The starting design is a 117-residue nanobody that sits on a helix and adjoining loop of an XRE-family helix-turn-helix transcriptional regulator from Termititenax, using all three CDRs and part of its framework.

Target: MGLKQIFIANLRKIRRAAGLSQMQLAFHCNTAPSYIGEIEIGRRFPSIEMIEKIAAALQVQPQLLFADQPRAPRRTTPRDFSFLPETLKKDLLKRVTAATQKVLQKY

Starting nanobody: QLQLVESGGGLVQAGGSMRLSCAASGSIIDDGTGWHRQAPGKQRELVAAIFKEEPDYDDSVKGRFTISRDNTKNTVYLQMNSLKVEDTAVYYCARVATSRYRPRIYWGQGTQVTVSS

Predicted starting complex, target first:
Amino acid sequence: MGLKQIFIANLRKIRRAAGLSQMQLAFHCNTAPSYIGEIEIGRRFPSIEMIEKIAAALQVQPQLLFADQPRAPRRTTPRDFSFLPETLKKDLLKRVTAATQKVLQKY
Amino acid sequence: QLQLVESGGGLVQAGGSMRLSCAASGSIIDDGTGWHRQAPGKQRELVAAIFKEEPDYDDSVKGRFTISRDNTKNTVYLQMNSLKVEDTAVYYCARVATSRYRPRIYWGQGTQVTVSS
Repeated sequence: MGLKQIFIANLRKIRRAAGLSQMQLAFHCNTAPSYIGEIEIGRRFPSIEMIEKIAAALQVQPQLLFADQPRAPRRTTPRDFSFLPETLKKDLLKRVTAATQKVLQKY
Repeated sequence: QLQLVESGGGLVQAGGSMRLSCAASGSIIDDGTGWHRQAPGKQRELVAAIFKEEPDYDDSVKGRFTISRDNTKNTVYLQMNSLKVEDTAVYYCARVATSRYRPRIYWGQGTQVTVSS
């Protein structure tokens, strides 16, 4: 499963767990009402800044949106991204980490 | 302080129409604005939102409600047509304050809409 599809799956799951419709999440992110829906059907992918807004509105850390999908409840082994090319994993983690650090520095 | 004042609510018969207004104390041109409602014993729900020139609606009100705004008057409107008894609720105007880190929602005081059969 590609990183875009991992993000979409996690977004949908976390949004539904928070009890938010796509329009409600878009409203909380101060963006067009259709925006979250376009992400979830794969027509659009958010910028790093928008990923931070989405994570804040869902009250999760941005990294959770890129975590592997949870399986049935159990004592867990740590998830990994070993199936992805290493250069992509490094670049994505660098970008997400930098965005998160900028947010934390303002607090 | 951002302030929002709703008006236009009241009693209306089923099938009727009503327009709600929400006056903001400052410019709304770059903000998401919307209307939520809360019926007794239920959670507050977003029924219509507009960002710049793009509106959207909850499925329960599509085709019956129209959100619009007048940026020169800093006012957001909700035109409600073909009203049903289940539309009875307190309607709240809401505005999202722009923030790089966390959006914040500012609420009006609410206006009662009662739809009688």

No affinity measurements support what follows; structures and binding outcomes alike are predictions. Numbering is sequential along each chain, without an antibody scheme, and all mutations are in the binder.

Binder H36, L46, A94, V96 and I105 gather around target F27, while the binder's G32 backbone and T98 hydrogen-bond to target N30. In CDR2, F51 lies along target N30, T31 and A32, E54 hydrogen-bonds to target S34, and D56 rests against target M23 and P33. This design is the initial running best, and each variant is built on whichever design holds that place.

What F51Y/Y101S does to predicted binding is weaken it greatly. Binder F51 covers the target loop, whereas Y101 only grazes target Y107. The added hydroxyl at 51 is therefore the likelier cause, but the variant has no reliable pose in which to check this.

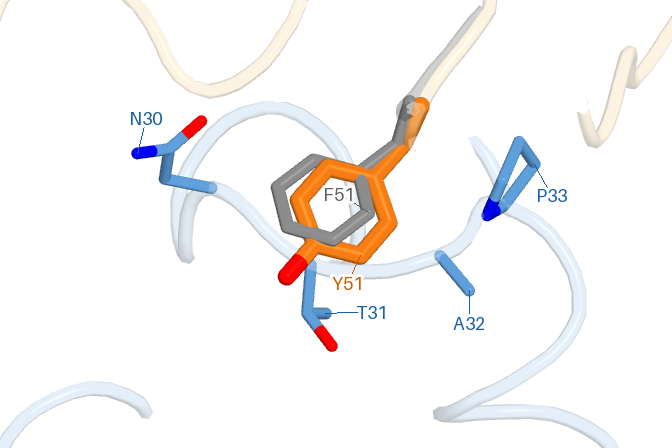
F51Y overlaid on the earlier pose near target N30 to P33, with the old side chain gray, the new one orange and target residues blue. Only one of the repeated predictions is pictured each time, with dashes for its possible hydrogen bonds; the text follows the consensus of the predictions, so the two can differ.

Relative to the running best, G32R/E54V makes the nanobody a far poorer predicted binder. It cannot be placed with confidence. Arginine may crowd the spot where the binder backbone meets target N30, and valine cannot make glutamate's side-chain hydrogen bonds to target S34, so either could be responsible.

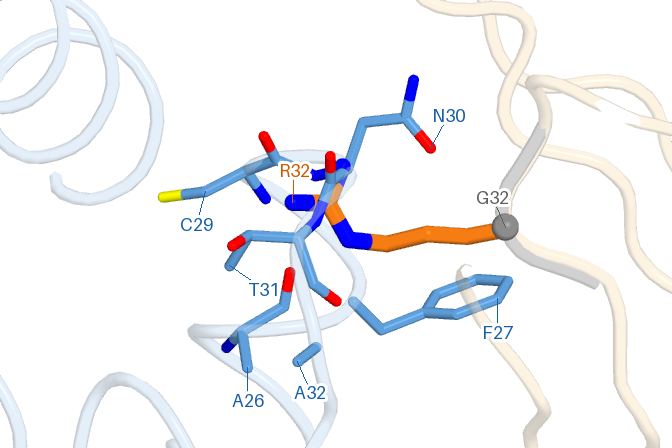
G32R overlaid on the earlier pose near target F27, N30 and T31.

For binding to the target, D30H/I105S is predicted to be about neutral, and the running best stands. Binder residue 30 only brushes target N30 in either form. Serine gives up the packing of I105 against target F27 and H28, which suggests that this hydrophobic contact is dispensable here.

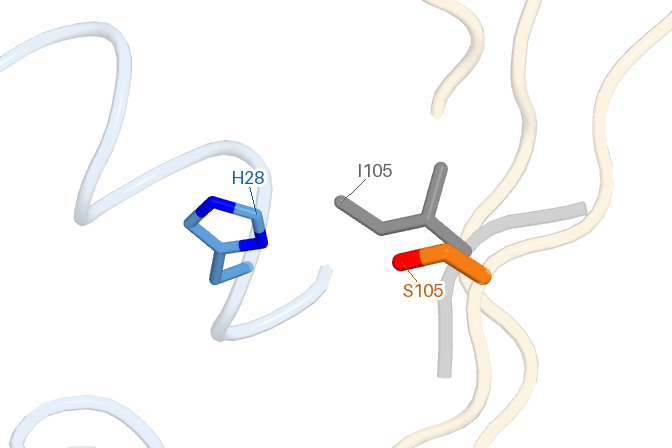
I105S beside target H28, with the old binder overlaid on the new pose.

G32Y/G34V is expected to weaken binding severely. Both CDR1 glycines lie close to the target, G32 bonding to its N30 and G34 skimming its F27. There may be too little room for an aromatic ring and a branched side chain, though no dependable pose emerges to show it.

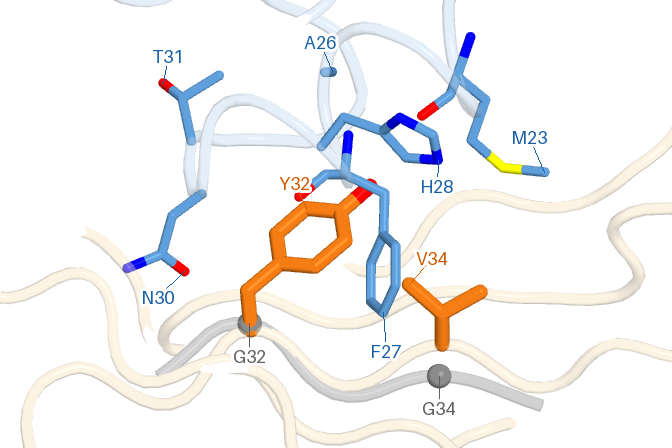
G32Y/G34V overlaid on the earlier pose near target M23, F27 and N30.

Compared with the running best, G32D/E54D gives a much poorer predicted binder. Its placement is uncertain, so the fate of the hydrogen bonds to target N30 and S34 is unknown. Aspartate at binder 32 may bury a charge, while at 54 it keeps the charge but shortens the reach.

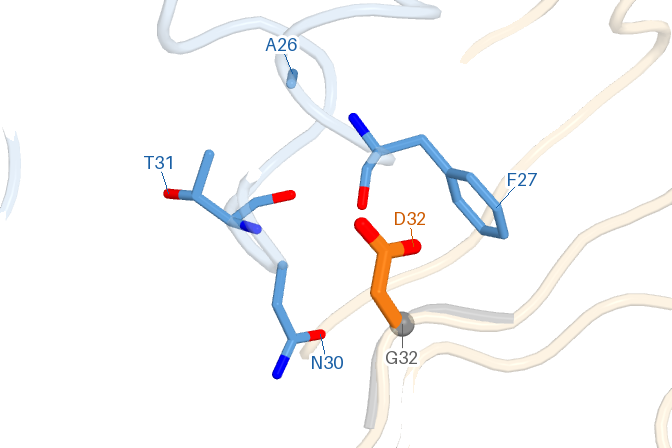
G32D overlaid on the earlier pose near target A26, F27, N30 and T31.

For predicted binding, F51I/Y101F is strongly detrimental. No credible pose results. The peripheral binder Y101 loses only a hydroxyl, so suspicion falls on position 51, where a branched isoleucine may fit target N30, T31 and A32 less well than a flat ring.

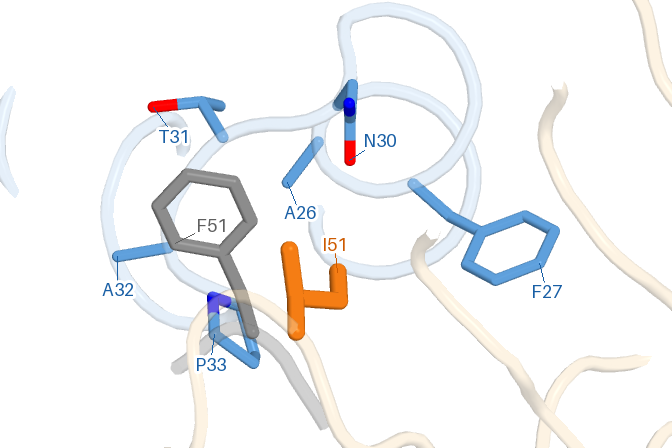
F51I with target F27 and N30 to P33.

What E54D/V96T does to predicted binding is strengthen it, and this variant becomes the running best. Binder V96 packs against target F27 and N30; the similarly shaped threonine keeps the N30 contact and hydrogen-bonds to the F27 backbone. Binder D54 still meets target P33 but loses the bonds to S34. The new hydroxyl at 96 is thus the more plausible source of the gain, although neither mutation is tested alone.

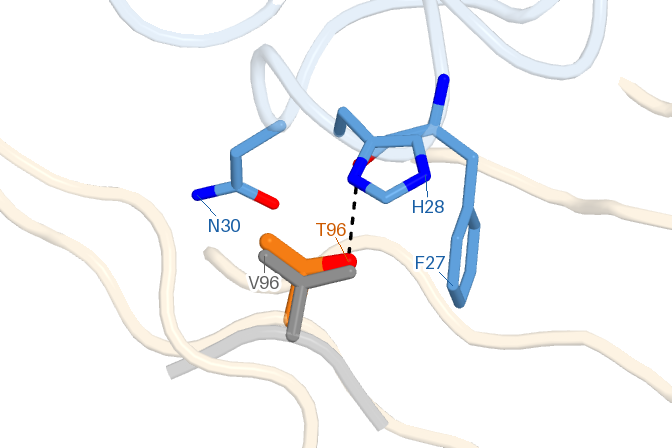
V96T with target F27, H28 and N30.

Relative to the running best, G32A/Y101G makes a far better predicted binder, and both mutations carry forward. Binder A32 keeps the backbone hydrogen bond to target N30 and adds packing against F27 and N30, as if its methyl fills a small gap. Binder A49 also gains contact with target F27. Position 101 stays marginal, brushing target A56 before and K53 after, but removing its ring may contribute too.

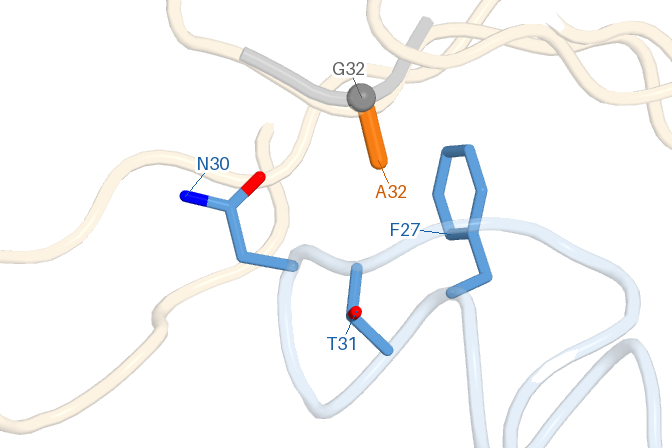
G32A with target F27, N30 and T31.

For binding to the target, F51S/D58W is computed to be highly detrimental. Serine only skims the target loop that binder F51 covers, probably leaving that surface poorly packed. Binder residue 58 goes from grazing target M23 to resting on S21, which does not rescue the pair.

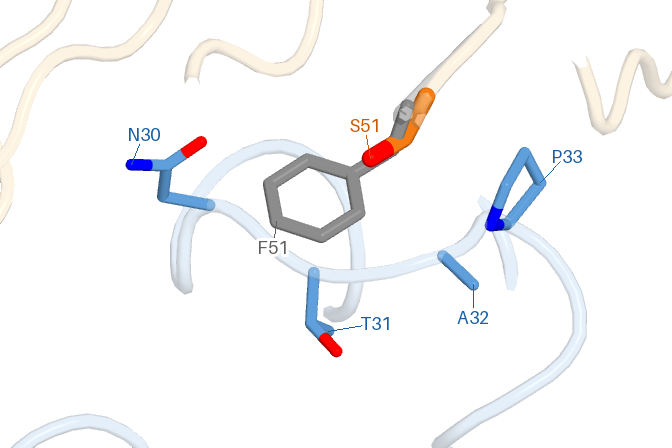
F51S with target N30, T31, A32 and P33.

A32Q/F51K weakens predicted binding sharply. Both new side chains keep the old contacts, and binder Q32 and K51 add hydrogen bonds to the backbone of target T31 and N30, respectively. The contacts therefore do not explain the loss. One possibility is that stripping water from these flexible polar groups costs more than the bonds return.

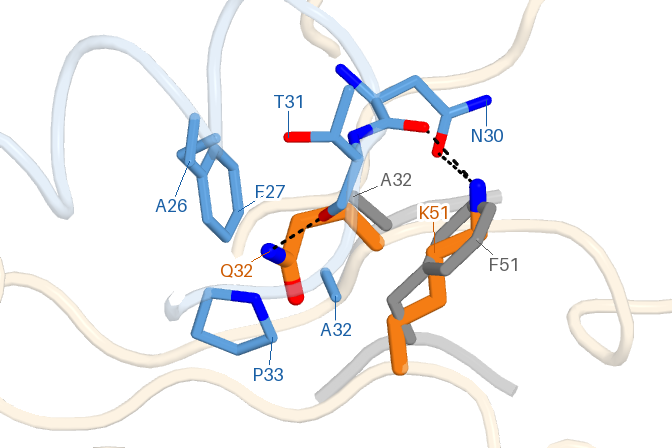
A32Q/F51K with target F27 and N30 to P33.

Against the running best, G34V/A49Y yields a poorer predicted binder. Binder V34 now presses on target F27, and Y49 extends beyond alanine's contacts with target F27 and P33, hydrogen-bonding to the backbone of A26, F27 and T31. However, binder H36 and L46 lose target F27, and binder A32 loses its packing on target N30. The added bulk seems to displace existing contacts.

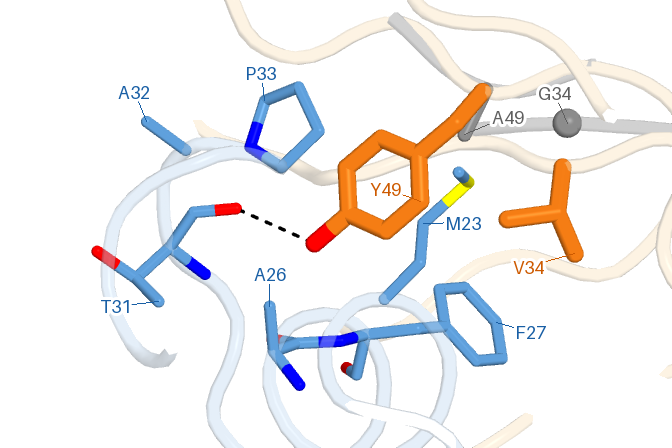
G34V/A49Y near target A26, F27, T31 and P33, with the old binder overlaid on the new pose.

For modelled binding, T96A/P103V is very detrimental. The variant has no trustworthy pose. Alanine lacks the hydroxyl with which binder T96 can bond to the target F27 backbone, and valine replaces a rigid proline lying against target H28, C29 and K53. This pair alone cannot separate the effects.

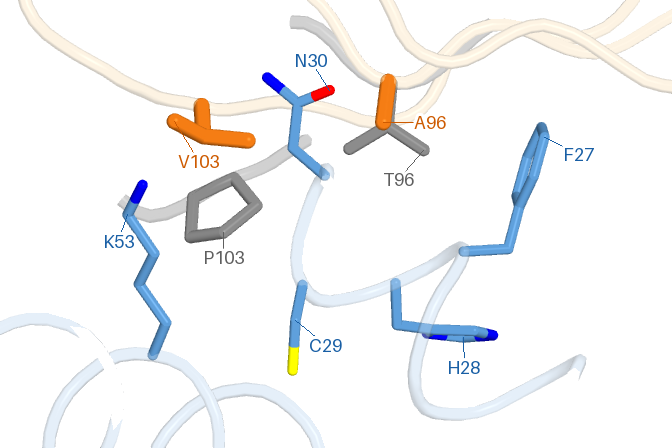
T96A/P103V overlaid on the earlier pose near target F27 to N30 and K53.

What D54E/P103V does to predicted binding is strengthen it, making this the running best. The restored binder E54 regains its hydrogen bonds to target S34 and its packing on P33. Binder V103 trades target H28 for N30 while keeping C29 and K53, and binder T96 adds packing on target F27 and a bond to N30, although binder A49 and I105 lose contacts. Since valine is acceptable here, T96A is the likelier cause of the preceding loss.

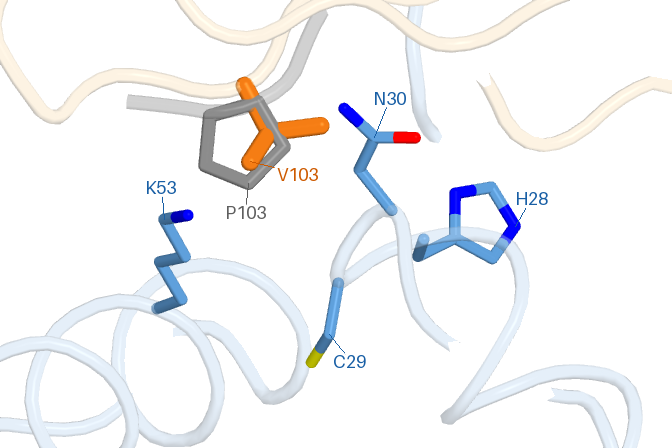
P103V near target H28, C29, N30 and K53, with the old binder overlaid on the new pose.

Relative to the running best, E54M/G101D makes a much poorer predicted binder. Methionine touches target A32 but gives up glutamate's hold on target P33 and S34. Those lost interactions are a plausible cause. Binder D101 makes no consistent target contact, though its charge or its effect on CDR3 shape could matter.

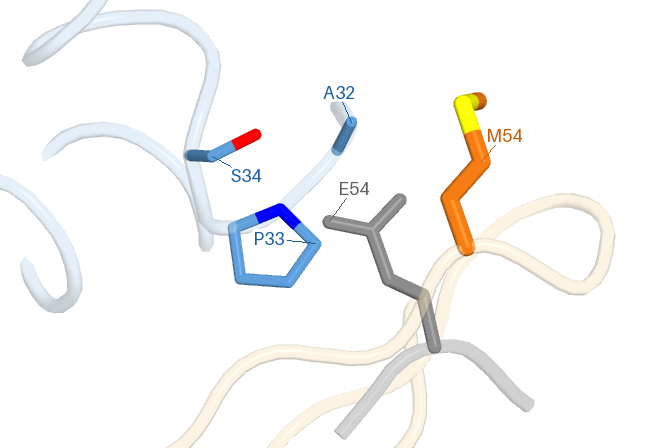
E54M with target A32, P33 and S34.

For predicted binding, D56G/V103P is roughly neutral, and it is not carried forward. Glycine loses most of binder D56's contact with target M23 and P33. Proline returns to target H28, and binder T96 loses its recent gains while binder A49 and I105 recover contacts. These shifts may offset one another.

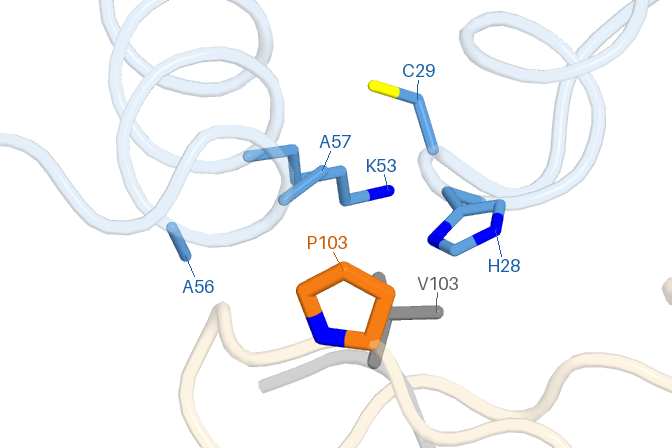
V103P near target H28, C29 and K53, with the old binder overlaid on the new pose.

F51K/D56I is expected to weaken binding greatly. Binder I56 keeps aspartate's contacts with target M23 and P33, and binder K51 keeps the loop contacts while adding hydrogen bonds to target N30. Binder I105 shifts from target F27 to H28. These contacts hardly explain the loss, but both variants with K51 fare badly, suggesting that a flexible, charged chain is a poor substitute for the ring.

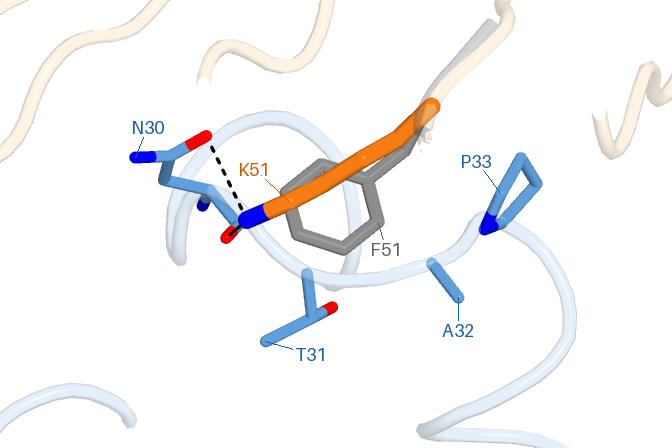
F51K with target N30, T31, A32 and P33.

The best design overall is G32A/V96T/Y101G/P103V, with position 54 back at its original glutamate. Its interface is modelled confidently, and its predicted binding is far better than that of the start.

Best design: QLQLVESGGGLVQAGGSMRLSCAASGSIIDDATGWHRQAPGKQRELVAAIFKEEPDYDDSVKGRFTISRDNTKNTVYLQMNSLKVEDTAVYYCARTATSRGRVRIYWGQGTQVTVSS

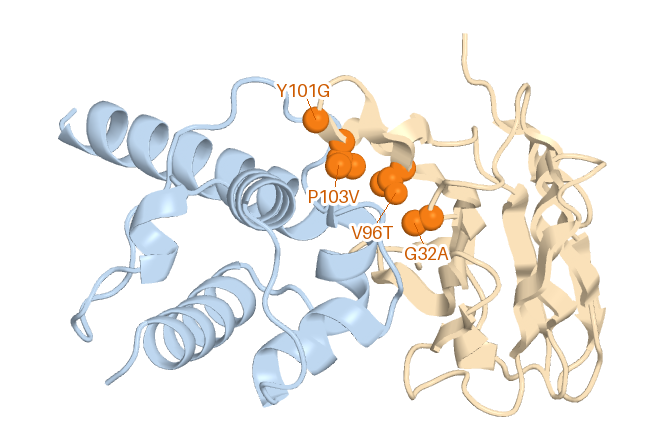
The whole final complex, with the target pale blue, the binder pale orange and side chains that differ from the start as orange spheres.

The predictions favor a binder that encloses target F27 and follows the stretch from N30 to S34 closely. At binder 32 they favor alanine, which packs against target F27 and N30 while preserving the backbone hydrogen bond. At 96 they favor threonine, which offers the same target residues both packing and hydrogen bonds. Binder H36, L46 and A94 help surround target F27, and binder T98 bonds to target N30 and K53.

Phenylalanine is preferred at binder 51, where every variant with tyrosine, isoleucine, serine or lysine ranks far lower. Glutamate at 54 reaches target S34, although aspartate is tolerated, and either valine or proline at 103 can cover target C29 and K53. Binder positions 30, 56 and 105 appear more forgiving.

The predictions disfavor large or charged residues at binder 32, added bulk at 34 and 49, hydrophobic replacements at 54 and alanine at 96. Extra hydrogen bonds do not by themselves signal a better fit. Because all mutations come in pairs, each single-position preference remains an inference.